Student: Our target is a DUF3320 domain-containing protein from Mycobacteriaceae, possibly just one domain of it: MIGSISVLDEIHTSYNRAHVVKIVESIIDAEGPVHRDRLAKLVAGAFSLGKVSESRKRAIQQVVPAEYSRADDREFYWPNGVHPGTWRTVRTSNRGEGRPIGEISLVEIGNAMRVAAEQTGGSAVDDLKREAMNLLGMTRMGSAVTLRLDQALERALAVGVLRQQPSGIFVVGSA

The starting design is a 68-residue minibinder: MSPEELDDAIFEQIREFFKKYARDRDEGVYKEFIKVLAKFLEDPRAAHKEFEALRRRVRRRRRRRRRR

Computed backbone of the complex, before any changes:
């Protein structure tokens, strides 16, 4: 059995494109919201490619049907019928087994913060972030993790997933 | 059922099983299933055999984990 690198090299033929689309749709259905870079790497890896050029990532991403894109979460592909504004799922991970923080949608990180606030009835910012990290399987709060947690909190407040009381405590929002 | 309809049905069966596996967070097995889907494009019979072997391995892992 030969995995064919030529399928990705000739992705624009109608036959190769259709088959890559089936794989892409399978990935989005299984783990969406999924980061566009991760999806491209998974597809490339399925054809036994180790390192993936930027042009090949773009070629793979170009075959993803437009219906999986969301204007309010542009770096992620979302399953049909699933939307950033109403999705409230958190896919938790054991300690040390977390997905890279940049490959987790701000929507999902905000949902983890909402779970944390719900569990306590209200959390200070540091406890909120730490518990969201724990749910997502992160072990260290480096600068990249801190930045992304801040971005997710900002979004969660703006859309009403969380609310901040005058005391500074974060609680479950009405959204 | 035509041969094309049978191939489509098998592909969908693999896809449905693969979807369940995303939630186990076994990245290696998940990637193996994606390879099976890709191989299906080139050789459906071989991919189907690989799917069945992988599915049996996954079921053995789940029985062992439940005993913990």
């Amino acid at each position: 059995m030969i995995g064919s690198i030529s399928v990705l090299d000739e992705i624009h033929t109608s036959y190769n494109r259709a088959h890559v689309v089936k794989i892409v749709e399978s990935i989005i259905d299984a783990e969406g919201p999924v980061h566009r870079d991760r999806l491209a790497k998974l597809v490339a890896g399925a054809f036994s490619l180790g390192k993936v050029s930027e042009s090949r990532k773009r070629a793979i991403q170009q075959v993803v049907p437009a219906e999986y894109s969301r204007a309010d979460d542009r770096e992620f592909y979302w399953p049909n019928g699933v939307h950033p504004g109403t999705w409230r799922t958190v896919r938790t991970s054991n300690r040390g087994e977390g997905r890279p923080i940049g490959e987790i949608s701000l929507v999902e990180i905000g949902n983890a913060m909402r779970v944390a606030a719900e569990q306590t009835g209200g959390s200070a910012v540091d406890d909120l972030k730490r518990e969201a990290m724990n749910l997502l399987g992160m072990t260290r709060m480096g600068s990249a993790v801190t930045l992304r947690l801040d971005q997710a909190l900002e979004r969660a407040l703006a859309v009403g997933v969380l609310r901040q009381q005058p005391s500074g405590i974060f609680v479950v929002g009405s959204a | 059922m035509s041969p094309e309809e049978l191939d489509d049905a098998i592909f969908e069966q693999i896809r449905e099983f693969f979807k369940k596996y995303a939630r186990d967070r076994d990245e290696g097995v998940y990637k193996e299933f994606i390879k099976v889907l890709a191989k299906f494009l080139e050789d459906p019979r071989a991919a189907h055999k690989e799917f069945e072997a992988l599915r049996r391995r996954v079921r053995r892992r789940r029985r062992r984990r439940r005993r913990r």

How does it sit?

Tutor: Two binder helices lie against a mostly helical face. The first runs along target Lys22, Ser26, Asp29 and Ala30, the second covers target Ile27, Leu42, Ala46 and Phe47, and the connecting loop reaches target Thr92 and Ser93. Every structure and effect here comes from computational prediction, not measurement. Each candidate alters the incumbent, the best binder so far.

Student: Binder Lys31 rests on target Leu42. Does lysine 31 to tryptophan bring stronger binding?

Tutor: No, predicted binding weakens. The ring touches target Leu42 and Gly45, but binder Lys35 loses target Ala46, so the bulk may disturb neighboring packing.

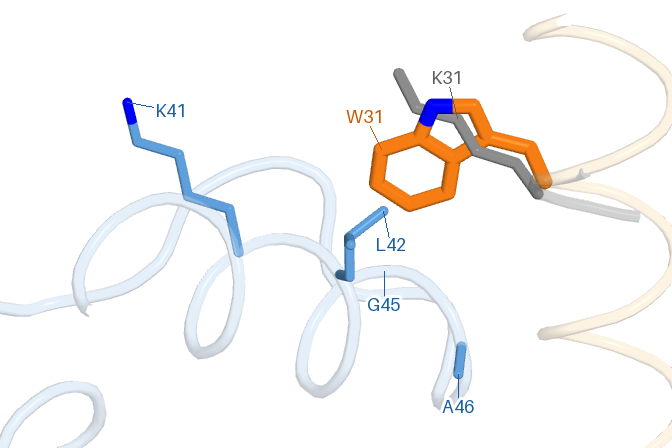
Lysine 31 to tryptophan near target Leu42 and Gly45, with the old side chain gray, the new orange and target residues blue. Throughout, dashed lines are the polar contacts of just the one model drawn; the text follows the consensus of the predictions, so the two can differ.

Student: Binder Leu41 meets target His19. With leucine 41 to isoleucine, would binding suffer?

Tutor: No, it is predicted to hold steady. Isoleucine keeps that contact, which apparently tolerates either shape.

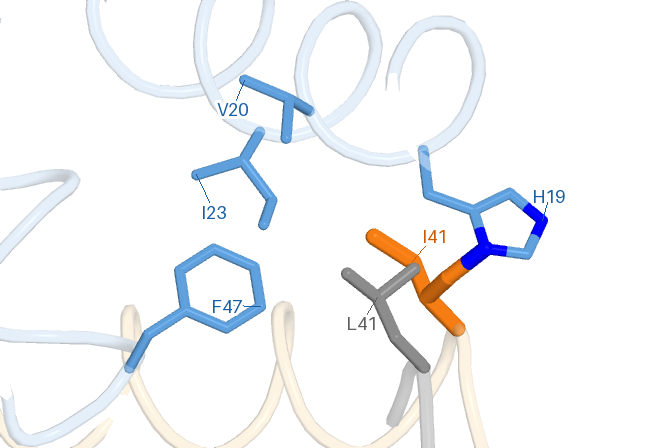
Leucine 41 to isoleucine near target His19 and Ile23.

Student: Binder Phe11 lies against target Lys22. Does phenylalanine 11 to tyrosine make a better or worse binder?

Tutor: Neither; the prediction is comparable. Tyrosine hydrogen-bonds to target Ser26 instead, and packing shifts elsewhere, perhaps an even trade.

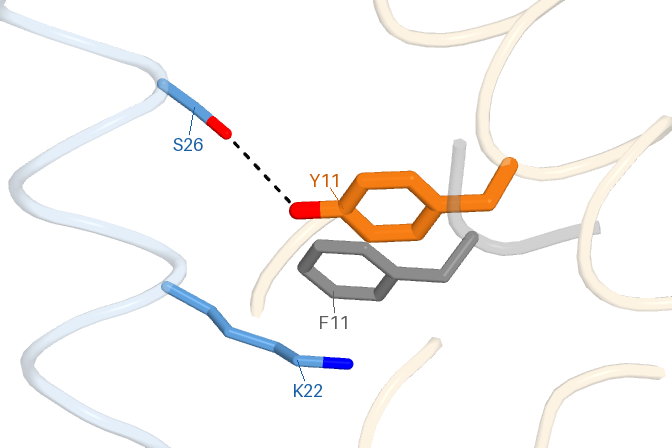
Phenylalanine 11 to tyrosine near target Lys22 and Ser26.

Student: Binder Lys35 touches target Ala46, while binder Leu37 grazes target Ile23 and Ser26. Do lysine 35 to arginine and leucine 37 to isoleucine help it stick?

Tutor: Yes, modelled binding improves, making this the incumbent. Binder Ile37 settles against target Ile23 and Ser26, while binder Arg35 only brushes target Ala46. Closer hydrophobic packing is plausible, but neither substitution can take sole credit.

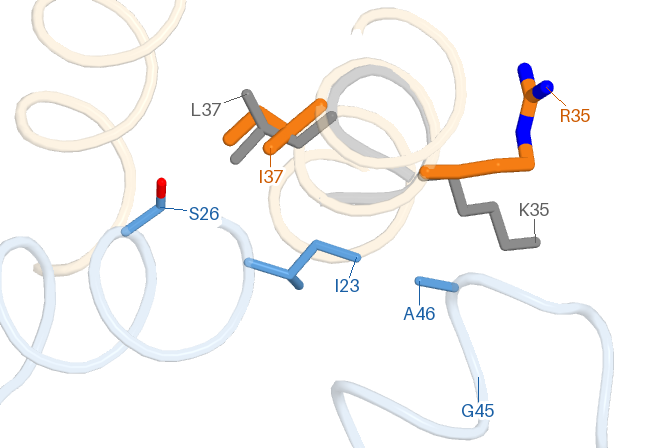
Lysine 35 to arginine and leucine 37 to isoleucine near target Ile23, Ser26 and Ala46.

Student: Binder Arg23 lies against the like-charged target Arg91. Binder Tyr30 touches target Leu42 and Glu31, hydrogen-bonding to the latter. Should we expect improvement from arginine 23 to glutamate with tyrosine 30 to methionine?

Tutor: No, expect a steep decline. The glutamate finds no steady partner, and methionine keeps only the packing against target Glu31. Losing tyrosine's ring and hydroxyl may matter, though either substitution could be responsible.

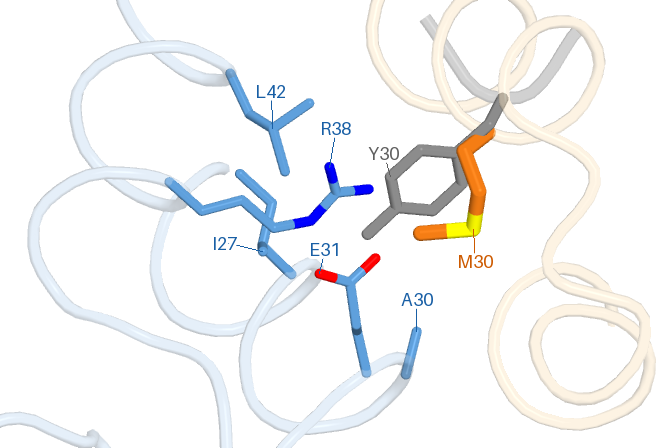
Tyrosine 30 to methionine near target Glu31 and Leu42.

Student: Binder Glu42 touches target His19. Does glutamate 42 to glutamine strengthen binding?

Tutor: No, computed binding matches the incumbent's. Glutamine meets target Gly3 and hydrogen-bonds to the backbone of target Ser4, but contacts near the chain's end seem to add little.

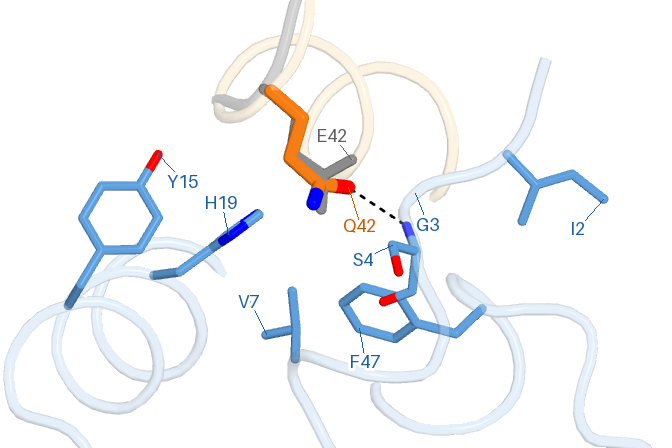
Glutamate 42 to glutamine near target Gly3, Ser4 and His19.

Student: Binder Ile34 sits on target Ile27 and Leu42. Would isoleucine 34 to glutamate hurt?

Tutor: Yes, predicted binding suffers badly, and no reliable arrangement of the complex emerges. Burying a charge among hydrophobic side chains is probably too costly.

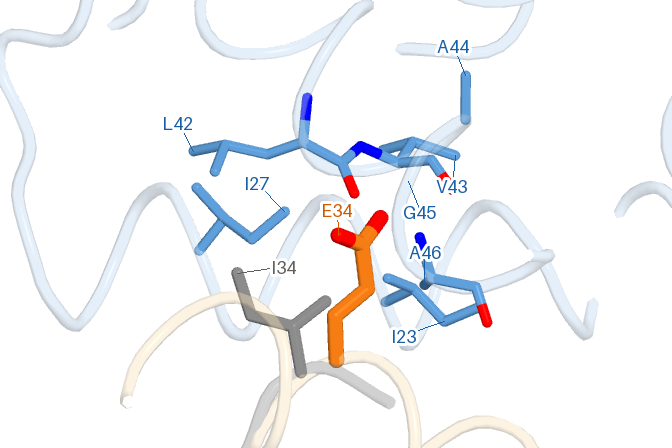
Isoleucine 34 to glutamate, overlaid on the earlier pose, near target Ile27 and Leu42.

Student: Binder Lys19 touches target Ala30 and forms a salt bridge with target Asp29; binder Glu27 forms one with target Arg38. Better or worse with lysine 19 to serine and glutamate 27 to aspartate?

Tutor: Much worse, by prediction. Aspartate keeps its bridge, while serine touches only target Ala30. That suggests the lost charge pair matters, without isolating it.

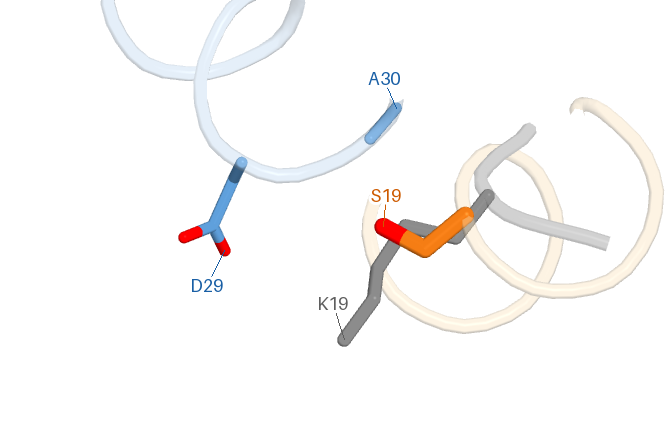
Lysine 19 to serine near target Asp29 and Ala30.

Student: Binder Ile37 contacts target Ile23 and Ser26. Does isoleucine 37 to tyrosine improve its grip?

Tutor: No, modelled binding worsens. Tyrosine keeps both and adds target Lys22 and a backbone hydrogen bond with target His19, but three contacts elsewhere disappear. The ring may crowd its neighbors.

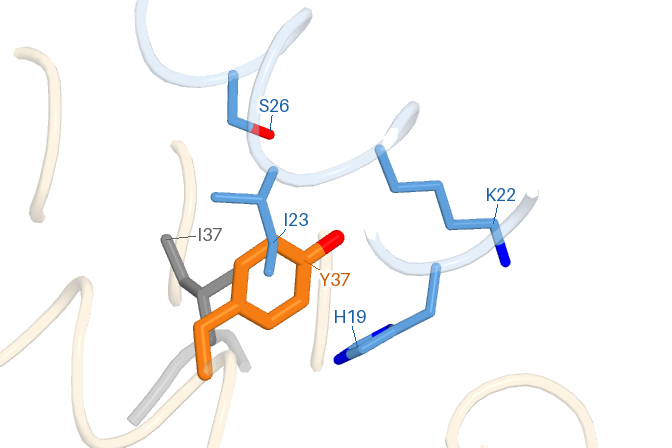
Isoleucine 37 to tyrosine near target His19, Lys22, Ile23 and Ser26.

Student: Binder Leu41 touches target His19, Lys22 and Ile23, and binder Glu42 also touches that histidine. Should leucine 41 to alanine with glutamate 42 to lysine help?

Tutor: No, expect no meaningful change. Alanine still meets target His19 and makes a backbone hydrogen bond with target Tyr15, while lysine has no lasting contact. This edge appears forgiving.

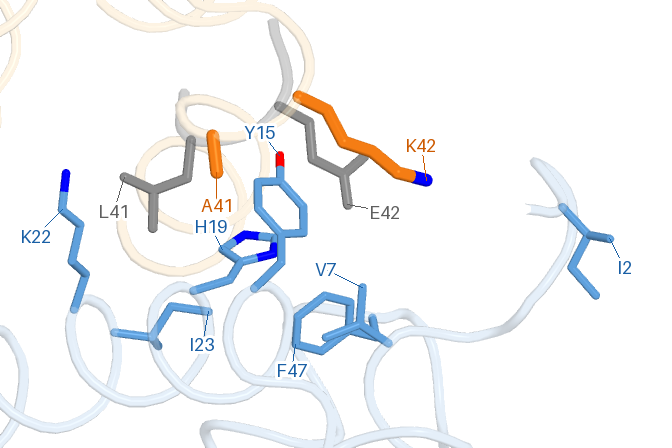
Leucine 41 to alanine and glutamate 42 to lysine near target Tyr15 and His19.

Student: Binder Lys19 pairs with target Asp29. Binder Ala38 touches target Ile23 and has a backbone hydrogen bond with target His19. Do lysine 19 to tryptophan and alanine 38 to glycine strengthen binding?

Tutor: No, predicted binding weakens sharply. Tryptophan covers target Asp29 and Ala30 without a salt bridge, and glycine hardly reaches the target. Glycine also tends to loosen helices, so both could contribute.

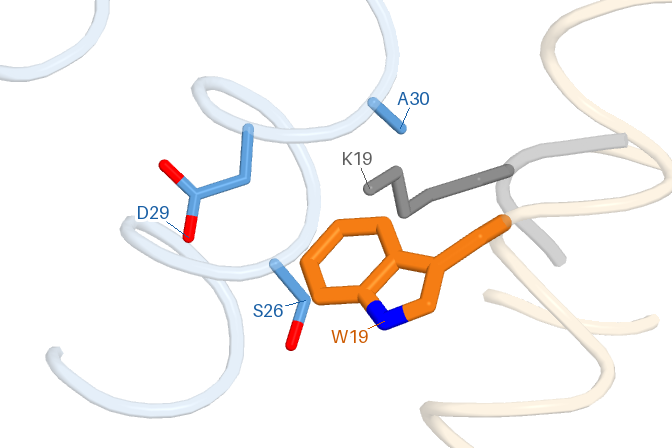
Lysine 19 to tryptophan near target Asp29 and Ala30.

Student: Back to binder Ile34, on target Ile27 and Leu42. Would binding suffer with isoleucine 34 to leucine?

Tutor: No, it is predicted to improve, and this becomes the incumbent. Leucine keeps both contacts and reaches target Ala46, as does binder Ala38. Branching farther from the backbone probably fits this hydrophobic patch better.

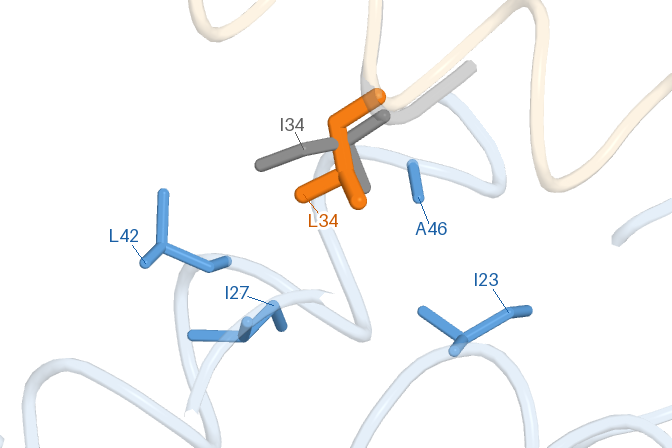
Isoleucine 34 to leucine near target Ile27, Leu42 and Ala46.

Student: Binder Leu34 covers that patch, while binder Glu42 skims target Gly3, Ser4, Val7 and Phe47. Better or worse with leucine 34 to alanine and glutamate 42 to threonine?

Tutor: The prediction is far worse, with no trustworthy placement of the binder. Alanine probably leaves the patch unfilled, although threonine's share is unknown.

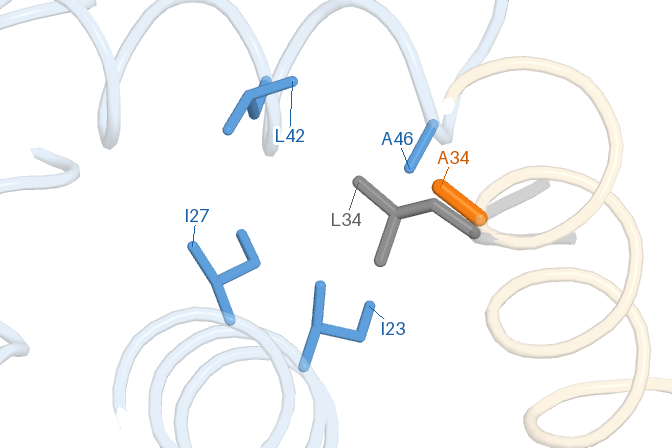
Leucine 34 to alanine, overlaid on the earlier pose, near target Ile27, Leu42 and Ala46.

Student: Binder Ala22 touches target Ala30, and binder Ile37 now only grazes target Ile23 and Ser26. Do alanine 22 to tyrosine and isoleucine 37 to glutamine help it stick?

Tutor: No, computed binding worsens. Tyrosine meets target Arg91, glutamine touches target Ile23 and hydrogen-bonds to target Ser26, and the binder shifts, parting its Lys19 from target Asp29. The larger ring might force that movement, but the two effects cannot be separated.

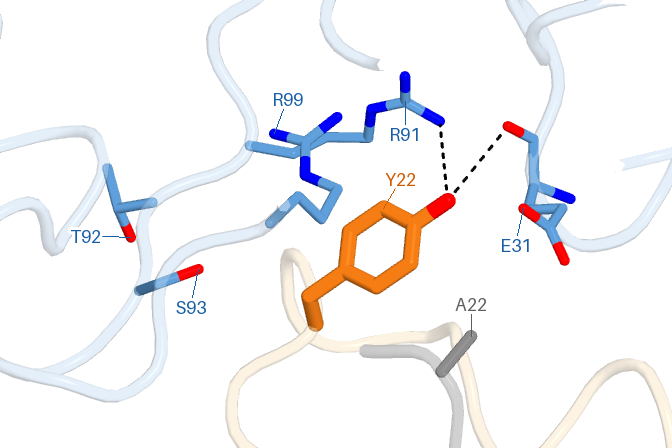
Alanine 22 to tyrosine near target Glu31 and Arg91, with the old binder overlaid on the new pose.

Student: Binder Tyr30 holds target Glu31 and Leu42, and binder Glu42 has only glancing contacts. Should tyrosine 30 to histidine with glutamate 42 to threonine improve things?

Tutor: No, expect a large decline. Histidine keeps the hydrogen bond to target Glu31 but, like methionine, loses target Leu42; threonine makes no steady contact. Tyrosine's reach may matter, though both replacements come paired with another substitution.

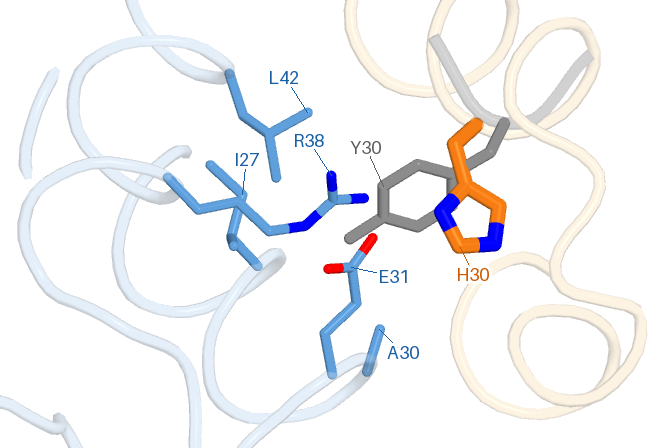
Tyrosine 30 to histidine near target Glu31 and Leu42.

Student: Binder Phe18 lies across target Ser26, Ile27 and Ala30. Does phenylalanine 18 to alanine bring stronger binding?

Tutor: Yes, stronger binding is predicted, giving a new incumbent. Yet alanine makes no steady target contact, and binder Leu34 loses target Ala46. The contacts do not explain the gain.

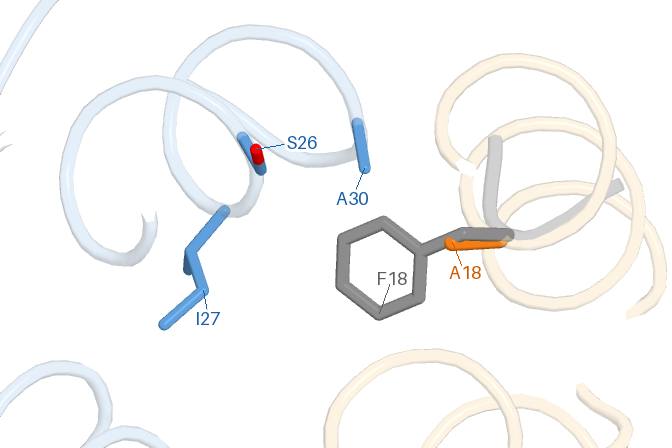
Phenylalanine 18 to alanine near target Ser26, Ile27 and Ala30.

Student: In the loop, binder Arg25 hydrogen-bonds to target Ser93, close to the like-charged target Arg99. Would arginine 25 to methionine hurt?

Tutor: Yes, modelled binding suffers greatly. Methionine merely brushes target Arg95, the binder moves, and its Arg15 leaves target Ser26. The loop's hydrogen bond may help hold the binder in position.

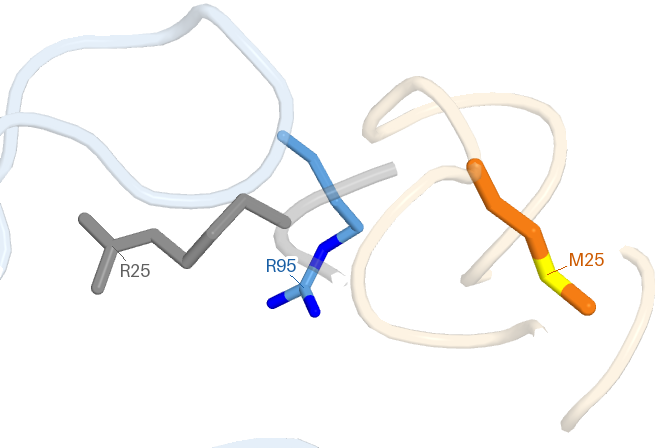
Arginine 25 to methionine near target Arg95, with the old binder overlaid on the new pose.

Student: Binder Arg35 rests on target Ala46. Better or worse with arginine 35 to proline?

Tutor: Worse, as predicted here. Proline keeps that contact, but binder Leu34 trades target Ile27 for target Ala46. Proline cannot donate a backbone hydrogen bond and probably distorts the helix.

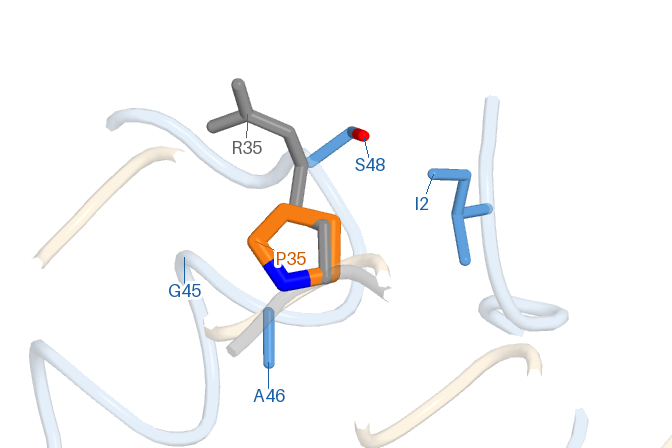
Arginine 35 to proline near target Gly45 and Ala46.

Student: Which design comes out best overall?

Tutor: The incumbent carrying phenylalanine 18 to alanine, isoleucine 34 to leucine, lysine 35 to arginine and leucine 37 to isoleucine. It is predicted to bind far better than the start, with a confidently modelled interface.

Its sequence is: MSPEELDDAIFEQIREFAKKYARDRDEGVYKEFLRVIAKFLEDPRAAHKEFEALRRRVRRRRRRRRRR

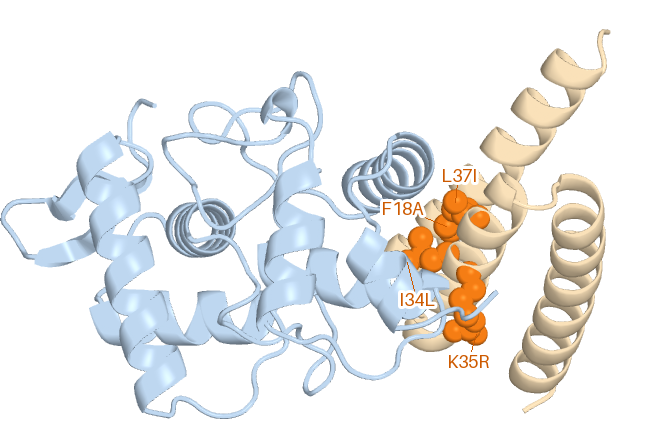
The whole final complex, with the target pale blue, the binder pale orange and side chains differing from the start as orange spheres.

Student: What does this target want from a binder?

Tutor: The predictions favor a substantial hydrophobic side chain at binder position 34, leucine over isoleucine, against target Ile27 and Leu42. They favor the binder's Arg25 reaching target Ser93, and alanine over phenylalanine at binder position 18. Paired substitutions suggest, less firmly, keeping binder Tyr30 against target Glu31 and Leu42, and binder Lys19 beside target Asp29. Binder positions 41 and 42 tolerate several side chains.

On the binder, the predictions argue against negative charge at position 34, tryptophan at 31, tyrosine at 37 and proline at 35. Extra contacts alone are no guide, since those bulky rings add some and still lower predicted binding.